# Side-chain replacements in a minibinder against a PTS EIIB domain

The target was a PTS EIIB type-4 domain-containing protein from Erysipelotrichaceae.

Target sequence: MIVQLRIDERLIHGQITTAWSRFLDVSRIVVASDKLAKDPLTTQTLLMSAPAGKKVAVKTIPDAIKLLSDPRVDTVRVLIIVDNPKDAVALVKALPISEVNVANYVKKKSANKVNLTRGVNSDPEDLVYFKELAQIGGHVFSQLIPSNPSENFAEIVSKL

Starting binder sequence: QSYEEEEDAVKQVERYVAKNMTLEEFPDFAKKVLENILKLIASGMYSPEQAEQMLKNYKESTERILKLLLERIKNGESN

A model of the two together, with the target as the first chain:
């Protein structure tokens, strides 16, 4: 069962990812990134920081869809992590995802960004994907750590 | 690929590196991974226990890659 799709531009972060994997009771983490799957240095660095006792997969977007389309995924609890909203939309269109956490997307280097909520910014290009995600993603929220209040991200985006 | 049959991503990357990297190139790769890990630890986003686990993971992974590289050379495969 895909328990959550998380947008986090840092992908795996020590204490934060561990806290979510425990809170969601997930046994599997799938990091989906075309860029990361081609970069052994960054992939190795990421995997050394993965939560202890969790199985982690690093896949391109097409390979993540192929992996997660297997009906046997329903026998395990999976957290999917992507680093951008475009990839999140691609996964929501292809997979049975009903919980989407827009957790962290600062995008420091973008010149024309607008703040949507704490820790989430968007430029005009990404905003297209955030708006689409709000329409098709089921329960679309923003929550950095499990102890924080959850914000209705779909509502935030609807006011733009 | 079946999700239950999917191999651990760490082992997949280790085999990729061992197949596509020479023994001469490996020290620089290992150094760069360690430098990145140390930067993450210095960021303060990881607990001391997590930092210790990251360094243990790094050591074990580096040893496994080196063993794969040496086995490839011993079997007469290209560097």
């Amino acid at each position: 069962m895909i328990v959550q799709l998380r947008i986090d531009e840092r992908l795996i972060h020590g204490q934060i990812t561990t806290a979510w994997s425990r809170f969601l009771d997930v046994s599997r983490i799938v990091v989906a990134s075309d860029k990361l799957a081609k970069d052994p240095l960054t992939t190795q660095t990421l995997l050394m920081s993965a939560p202890a006792g969790k199985k982690v997969a690093v896949k391109t977007i097409p390979d993540a869809i192929k992996l997660l389309s297997d009906p046997r995924v329903d026998t395990v609890r999976v957290l999917i992590i992507v680093d951008n909203p475009k990839d999140a939309v691609a996964l929501v269109k292809a997979l049975p995802i009903s919980e989407v956490n827009v957790a962290n997307y600062v995008k420091k280097k973008s010149a024309n960004k607008v703040n949507l909520t704490r820790g989430v910014n968007s430029d005009p290009e990404d905003l297209v994907y955030f708006k689409e995600l709000a329409q098709i993603g089921g329960h679309v929220f923003s929550q950095l750590i499990p102890s924080n209040p959850s914000e209705n991200f779909a509502e935030i985006v609807s006011k733009l | 690929q079946s999700y239950e049959e999917e191999e651990d991503a760490v082992k997949q990357v280790e085999r990729y590196v061992a197949k596509n990297m020479t023994l001469e190139e490996f020290p620089d790769f290992a150094k760069k991974v360690l430098e990145n890990i140390l930067k993450l630890i210095a960021s303060g986003m990881y607990s001391p226990e997590q930092a210790e686990q990251m360094l243990k993971n790094y050591k074990e992974s580096t040893e496994r890659i080196l063993k794969l590289l040496l086995e490839r050379i011993k079997n007469g495969e290209s560097n």

All structures and binding outcomes described here were computed, and none rests on a measurement.

(1) The first mutant, F29→I/V33→R, altered helix 3 of the starting design, which served as the initial baseline. Both original residues lay against target L41 and Q44, and F29 also reached target P40. The predicted binding outlook was strongly negative. The binder could not be placed on the target with confidence. Loss of the aromatic ring or insertion of a long, charged side chain may have disrupted the packing, but the two effects could not be separated.

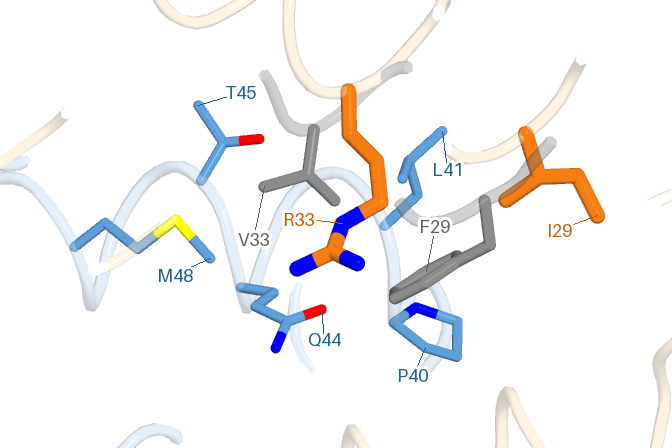
F29→I/V33→R near target P40, L41 and Q44, with old side chains in gray, new ones in orange and target residues in blue. In every panel, a dashed line is a polar contact in that particular model; the discussion ignores those that don't recur across predictions.

(2) S2→Y/Y3→E changed the binder's N terminus, where S2 grazed target D70 and R72, and Y3, in helix 1, rested on target R28, L67, V73 and V76. Carrying this pair, the binder was predicted to bind much like the baseline, which was retained. Y2 only brushed target R28 and K55, and E3 kept just a marginal contact with R28. The packing of the original tyrosine was apparently dispensable in this setting.

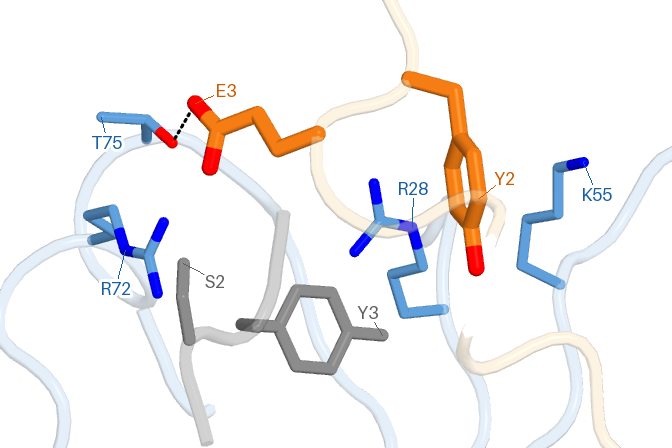
S2→Y/Y3→E near target R28, K55 and R72, with the old binder superposed on the new pose.

(3) M45→D/N57→Q replaced a loop methionine lying against target R10 and H13, and a helix 4 asparagine that touched target M48 and hydrogen-bonded to its backbone. In the modelled complex, the mutant bound about as favorably as the baseline, and it was not adopted. D45 formed a salt bridge with target R10 and a main-chain hydrogen bond with target Q15. Q57 kept the packing but lost the hydrogen bond, and binder Q50 let go of target G14 and Q15. Gains and losses plausibly cancelled.

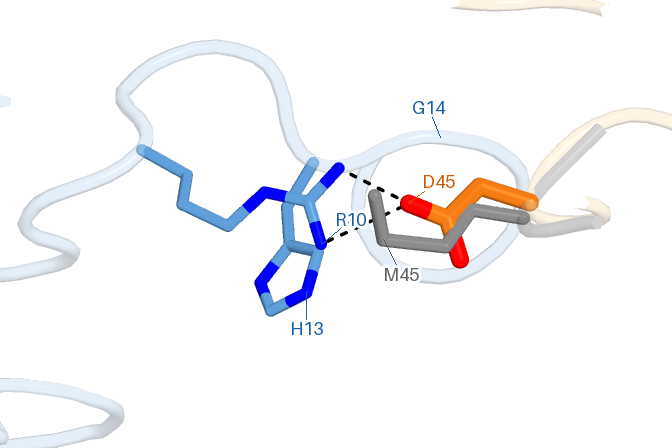
M45→D beside target R10, H13 and G14.

(4) S61→H replaced a helix 4 serine that hydrogen-bonded to target Q44 and touched target M48. The prediction was that introducing histidine would weaken binding greatly, and the mutant was discarded. No reliable bound arrangement emerged. Because the replacement was made alone, it showed that position 61 was sensitive, probably because an imidazole ring did not fit the space occupied by a hydroxyl group.

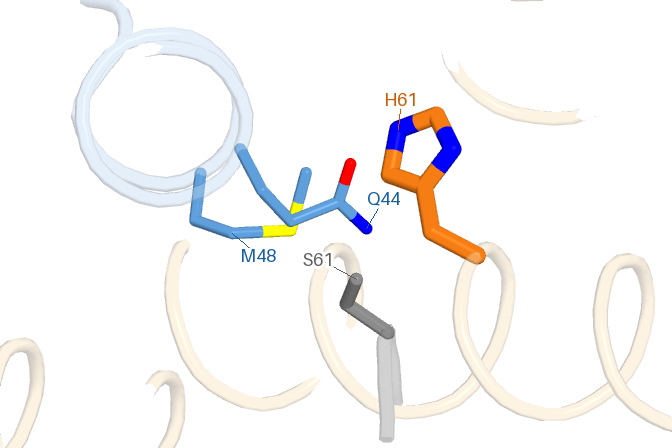
S61→H beside target Q44 and M48.

(5) F29→M/M45→H changed the phenylalanine covering target P40, L41 and Q44, together with the methionine next to target R10 and H13. The computed outlook for binding was sharply unfavorable, and the baseline stood. The complex was too uncertain for new contacts to be assigned. Flexible methionine, although hydrophobic, may have been a poor substitute for a flat ring at position 29, but H45 could also have contributed.

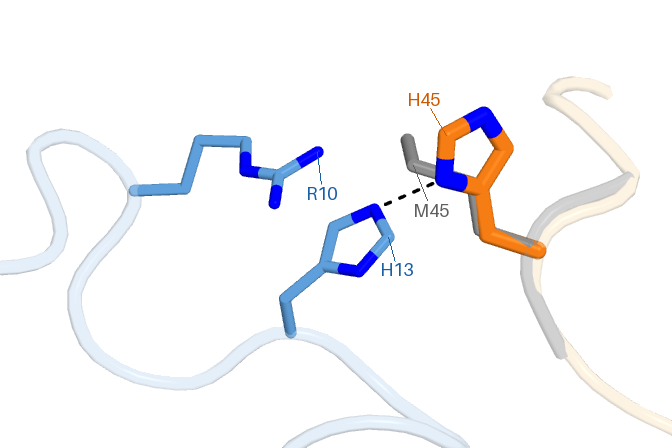
M45→H beside target R10 and H13.

(6) E6→Q removed the charge from a helix 1 glutamate that formed a salt bridge with target K59 and leaned on target L67. With this replacement, the binder was expected to bind like the baseline, so glutamate stayed. Q6 lost the salt bridge but still touched L67 and made a backbone hydrogen bond to target K55. Either the ion pair was worth little, as is common where water competes, or the new bond made up for it.

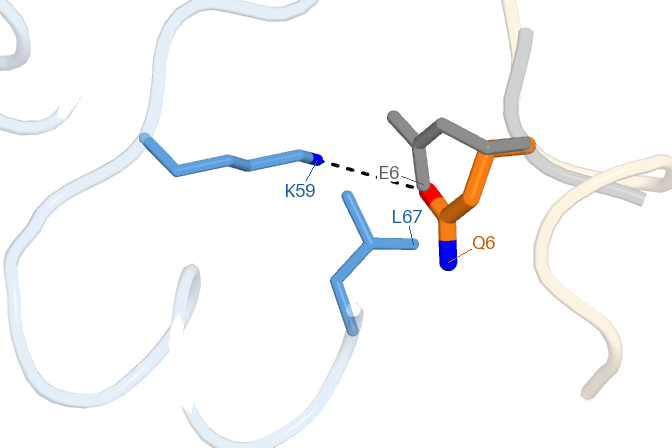
E6→Q beside target K59 and L67.

(7) V13→E/S61→T replaced a helix 2 valine resting on target T43 and Q44, and the serine that contacted target Q44 and M48. In simulations, the mutant bound about as well as the baseline, which remained in place. E13 kept the valine's partners and added target L47, while T61 touched M48 without bonding to Q44. Other contacts shifted in both directions: binder V33 gained target M48, for example, and binder Y16 lost target P40. The tolerance of threonine suggested that small size mattered more at position 61 than the hydrogen bond.

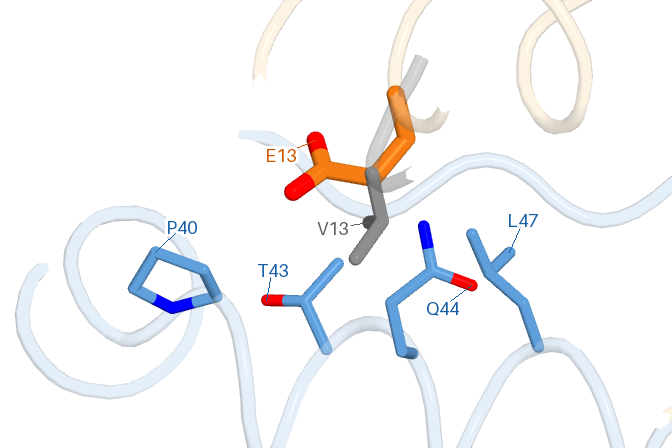
V13→E among target P40, T43, Q44 and L47.

(8) S2→D placed an acid in the binder's N-terminal loop, where serine made only glancing contact with target D70 and R72. Its introduction was predicted to leave binding about the same, and it was not kept. D2 merely skimmed R72 and formed no salt bridge. A complementary charge probably offered little on a residue so loosely engaged.

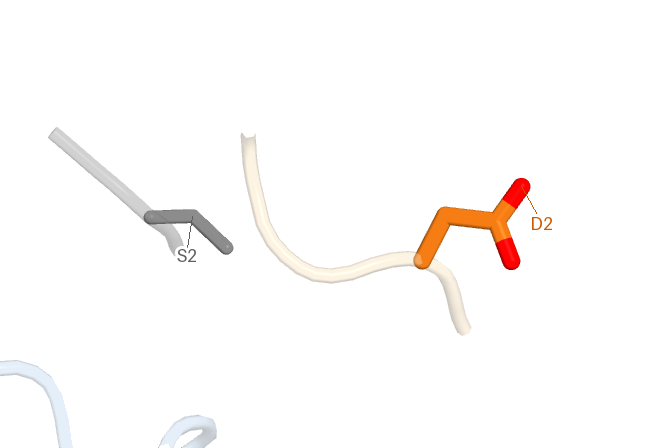
S2→D, with the old binder superposed on the new pose and no target residue near enough to be drawn.

(9) A9→R/F29→I changed helices 2 and 3. Binder A9 sat against target L47 and A57, with a main-chain hydrogen bond to target V56, while F29 covered target P40, L41 and Q44. The modelled binding outlook was very poor, and the pair was rejected. No dependable pose was found. Arginine may have crowded the close approach of the two backbones, although isoleucine at position 29 had already appeared in another heavy loss.

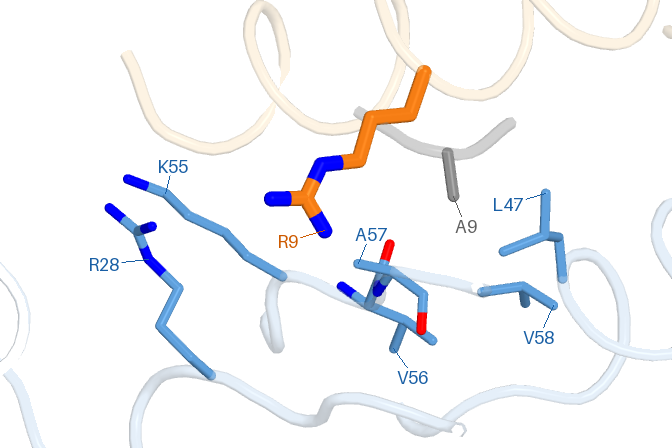
A9→R among target L47, K55, V56, A57 and V58.

(10) V10→P replaced a valine near the start of helix 2 that contacted target L47 and M48. Carrying proline, the binder was predicted to bind better, and this mutant became the baseline. P10 had no persistent contact with the target, and binder E6 lost its contact with target L67, so the contacts did not explain the gain. Proline often suits the first turn of a helix and may have helped to set the local backbone shape.

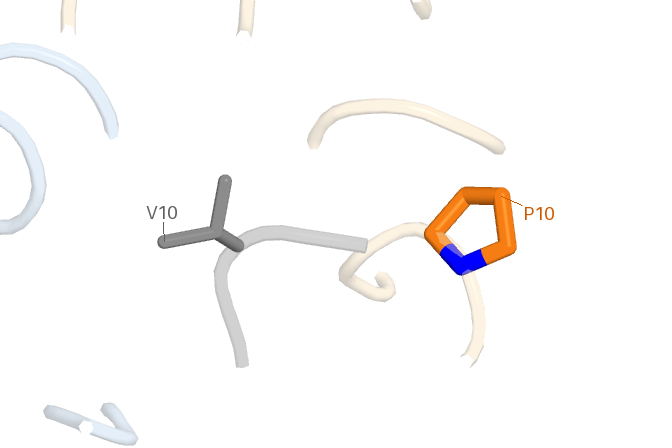
V10→P, with the old binder overlaid on the new pose and no target residue within drawing range.

(11) F29→K/Y46→T removed two aromatic rings from the binder, one on target P40, L41 and Q44 and the other, in the loop after helix 3, on target G14. In the computed complex, the mutant bound far less favorably than the baseline, and it was dropped. K29 found no lasting partner, T46 only grazed target Q15, and binder S61 lost its hydrogen bond to target Q44. Neither polar replacement seemed able to supply the broad packing surface of a ring.

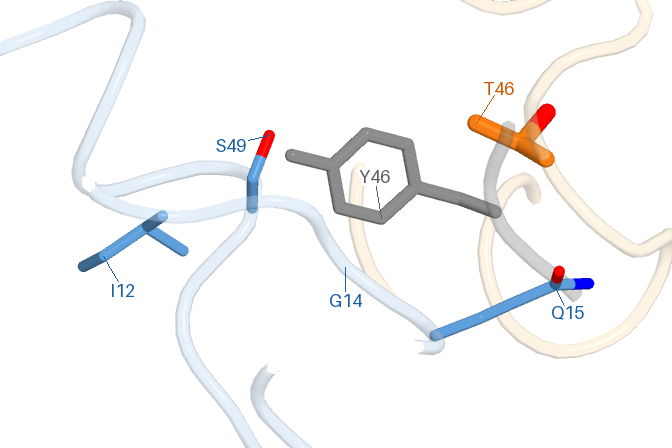
Y46→T near target I12, G14, Q15 and S49.

(12) D8→E/Y16→F lengthened a loop acid that had no stable target contact and removed the hydroxyl from a helix 2 tyrosine lying on target P40. With both introduced, binding was expected to stay about level, and the baseline was unchanged. E8 reached target K55 and F16 remained on P40. Binder E6 regained target L67, and binder Y46 hydrogen-bonded to the backbone of target G14. The ring at position 16 appeared sufficient for packing, and the added contacts brought no evident benefit.

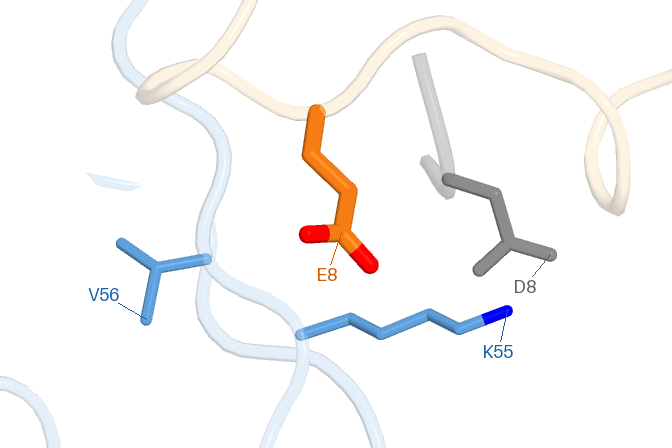
D8→E beside target K55 and V56, with the old binder superposed on the new pose.

(13) N36→M/S61→E replaced two hydrogen-bonding residues. Binder N36, in helix 3, engaged target T45, and S61 engaged target Q44. The predicted outlook for binding was strongly adverse, and neither replacement was kept. M36 lay against target L41 and T45, E61 touched target M48, and binder E7 picked up target L67, but both hydrogen bonds were gone. The result was consistent with a size limit at position 61, although loss of the asparagine may also have mattered.

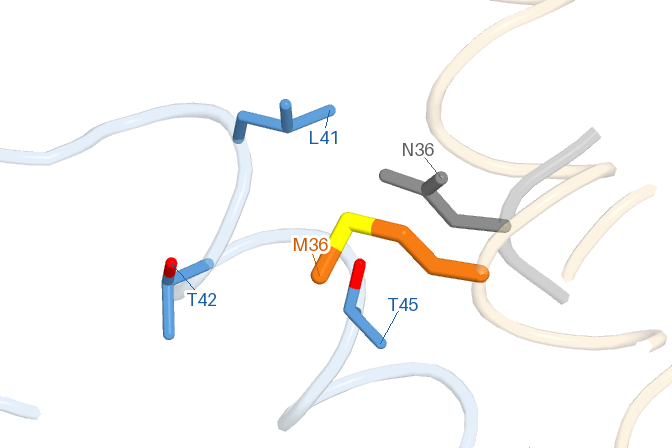
N36→M beside target L41, T42 and T45.

(14) Y3→F/M45→D changed a tyrosine that now contacted target L67, R72 and V73, and a methionine resting on target H13. Bearing both replacements, the binder was predicted to bind better, and they joined P10 in the baseline. F3 kept the tyrosine's partners and added target R28, D70 and V76, whereas D45 only brushed target H13 and Q15. Binder E6 and V13 gained target L67 and L47, respectively, and binder Q50 lost its bond to the backbone of target G14. Closer seating of the less polar ring was a plausible cause, but Y3→F was never tested alone.

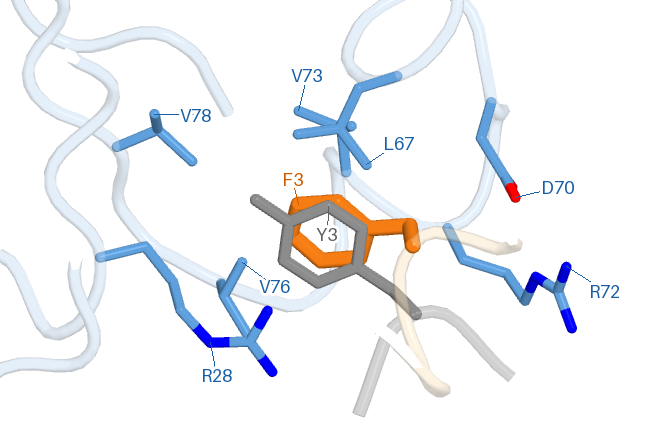
Y3→F among target R28, L67, D70, R72, V73 and V76.

(15) E7→W/N57→K replaced a helix 1 glutamate that scarcely reached target K55 and V56, and the asparagine that touched target M48 and bonded to its backbone. In simulations, the mutant bound far more favorably, and it became the baseline. W7 packed against target R28, V30, K55, A57, L67, L68 and V78, and its main chain hydrogen-bonded to that of target V56. K57 stayed on M48 and bonded to the backbone of target A50, while binder E4 gained a salt bridge with target R28. The indole probably filled a largely hydrophobic site between the target's strands and a helix, although its share of the gain could not be separated from that of K57.

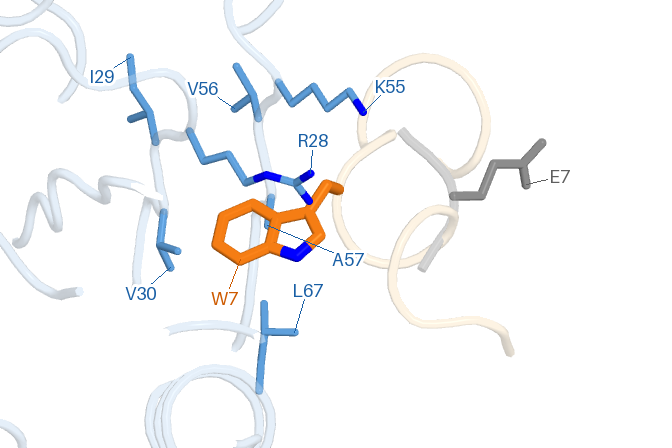
E7→W among target R28, V30, K55, V56, A57 and L67, with the old binder overlaid on the new pose.

(16) K32→L replaced a helix 3 lysine that leaned on target L41. Introducing leucine was predicted to make little difference to binding, and lysine was retained. L32 touched the same residue, and binder D45 gained a hydrogen bond to target H13. The aliphatic stem of lysine presumably already provided the nonpolar contact that this position needed.

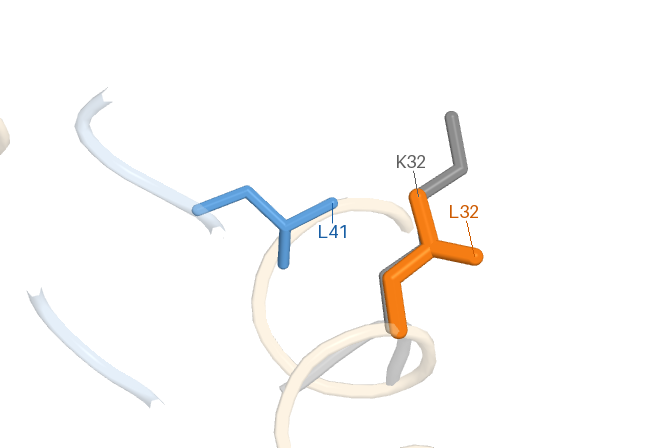
K32→L beside target L41.

(17) V33→Y/Y46→H replaced the valine on target L41 and Q44, and the tyrosine that lay against target G14 and S49 and hydrogen-bonded to the G14 backbone. The computed binding outlook was strongly negative, and the baseline held. Y33 added target M48, while H46 bonded to S49 but left G14. Binder F29 lost target P40 and Q44, binder V13 and V17 took up contact with P40, and V13 lost target L47. The larger residue at position 33 may have displaced the neighboring phenylalanine, though the change in the loop could also have been responsible.

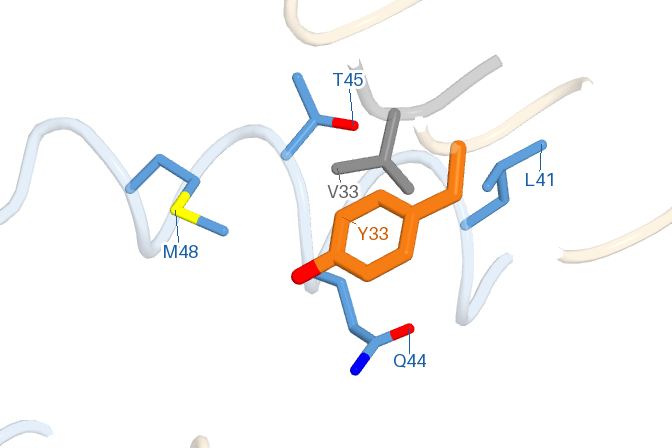
V33→Y among target L41, Q44, T45 and M48.

The best design overall was mutant 15, which carried Y3→F/E7→W/V10→P/M45→D/N57→K. It was predicted to bind far better than the starting design, and its interface was modelled with confidence.

Final binder sequence: QSFEEEWDAPKQVERYVAKNMTLEEFPDFAKKVLENILKLIASGDYSPEQAEQMLKKYKESTERILKLLLERIKNGESN

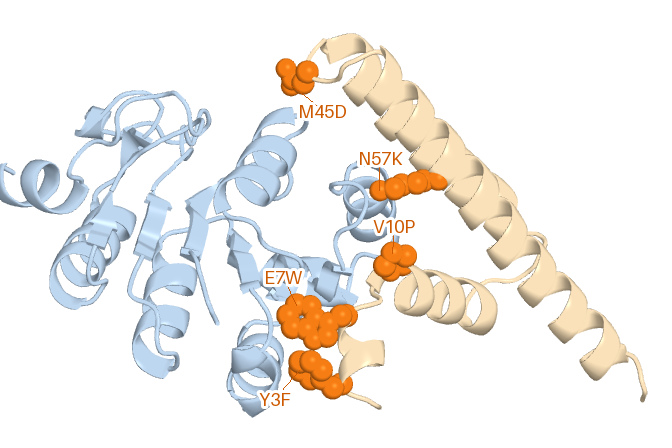
The final complex, with the target in pale blue, the binder in pale orange and the side chains that differ from the start as orange spheres.

The predictions favored a binder that covered two largely nonpolar regions of the target. At the first, around target V30, L67, V73 and V78, the preferred residues were aromatic, binder W7 and F3, although each arrived with a second replacement. Next to them, a small A9 lay close to the backbone of target V56, and proline at position 10 was the only replacement to help on its own. At the second region, along the target helix from P40 to S49, the favored arrangement kept an aromatic F29, a compact V33, a hydrogen-bonding N36 and a small residue at position 61. Around these regions, binder Y46 and K57 bonded to the target backbone at G14 and A50.

Acids at binder positions 4, 6 and 45 complemented target R28, K55, K59 and R10, but individual salt bridges appeared to count for little, and binder positions 2, 6, 8, 13, 16 and 32 tolerated the replacements tried. The clearest thing to avoid was a bulky side chain at position 61. The predictions also disfavored every mutant that replaced F29, N36 or Y46, or enlarged A9 or V33, although all of that evidence came from paired replacements.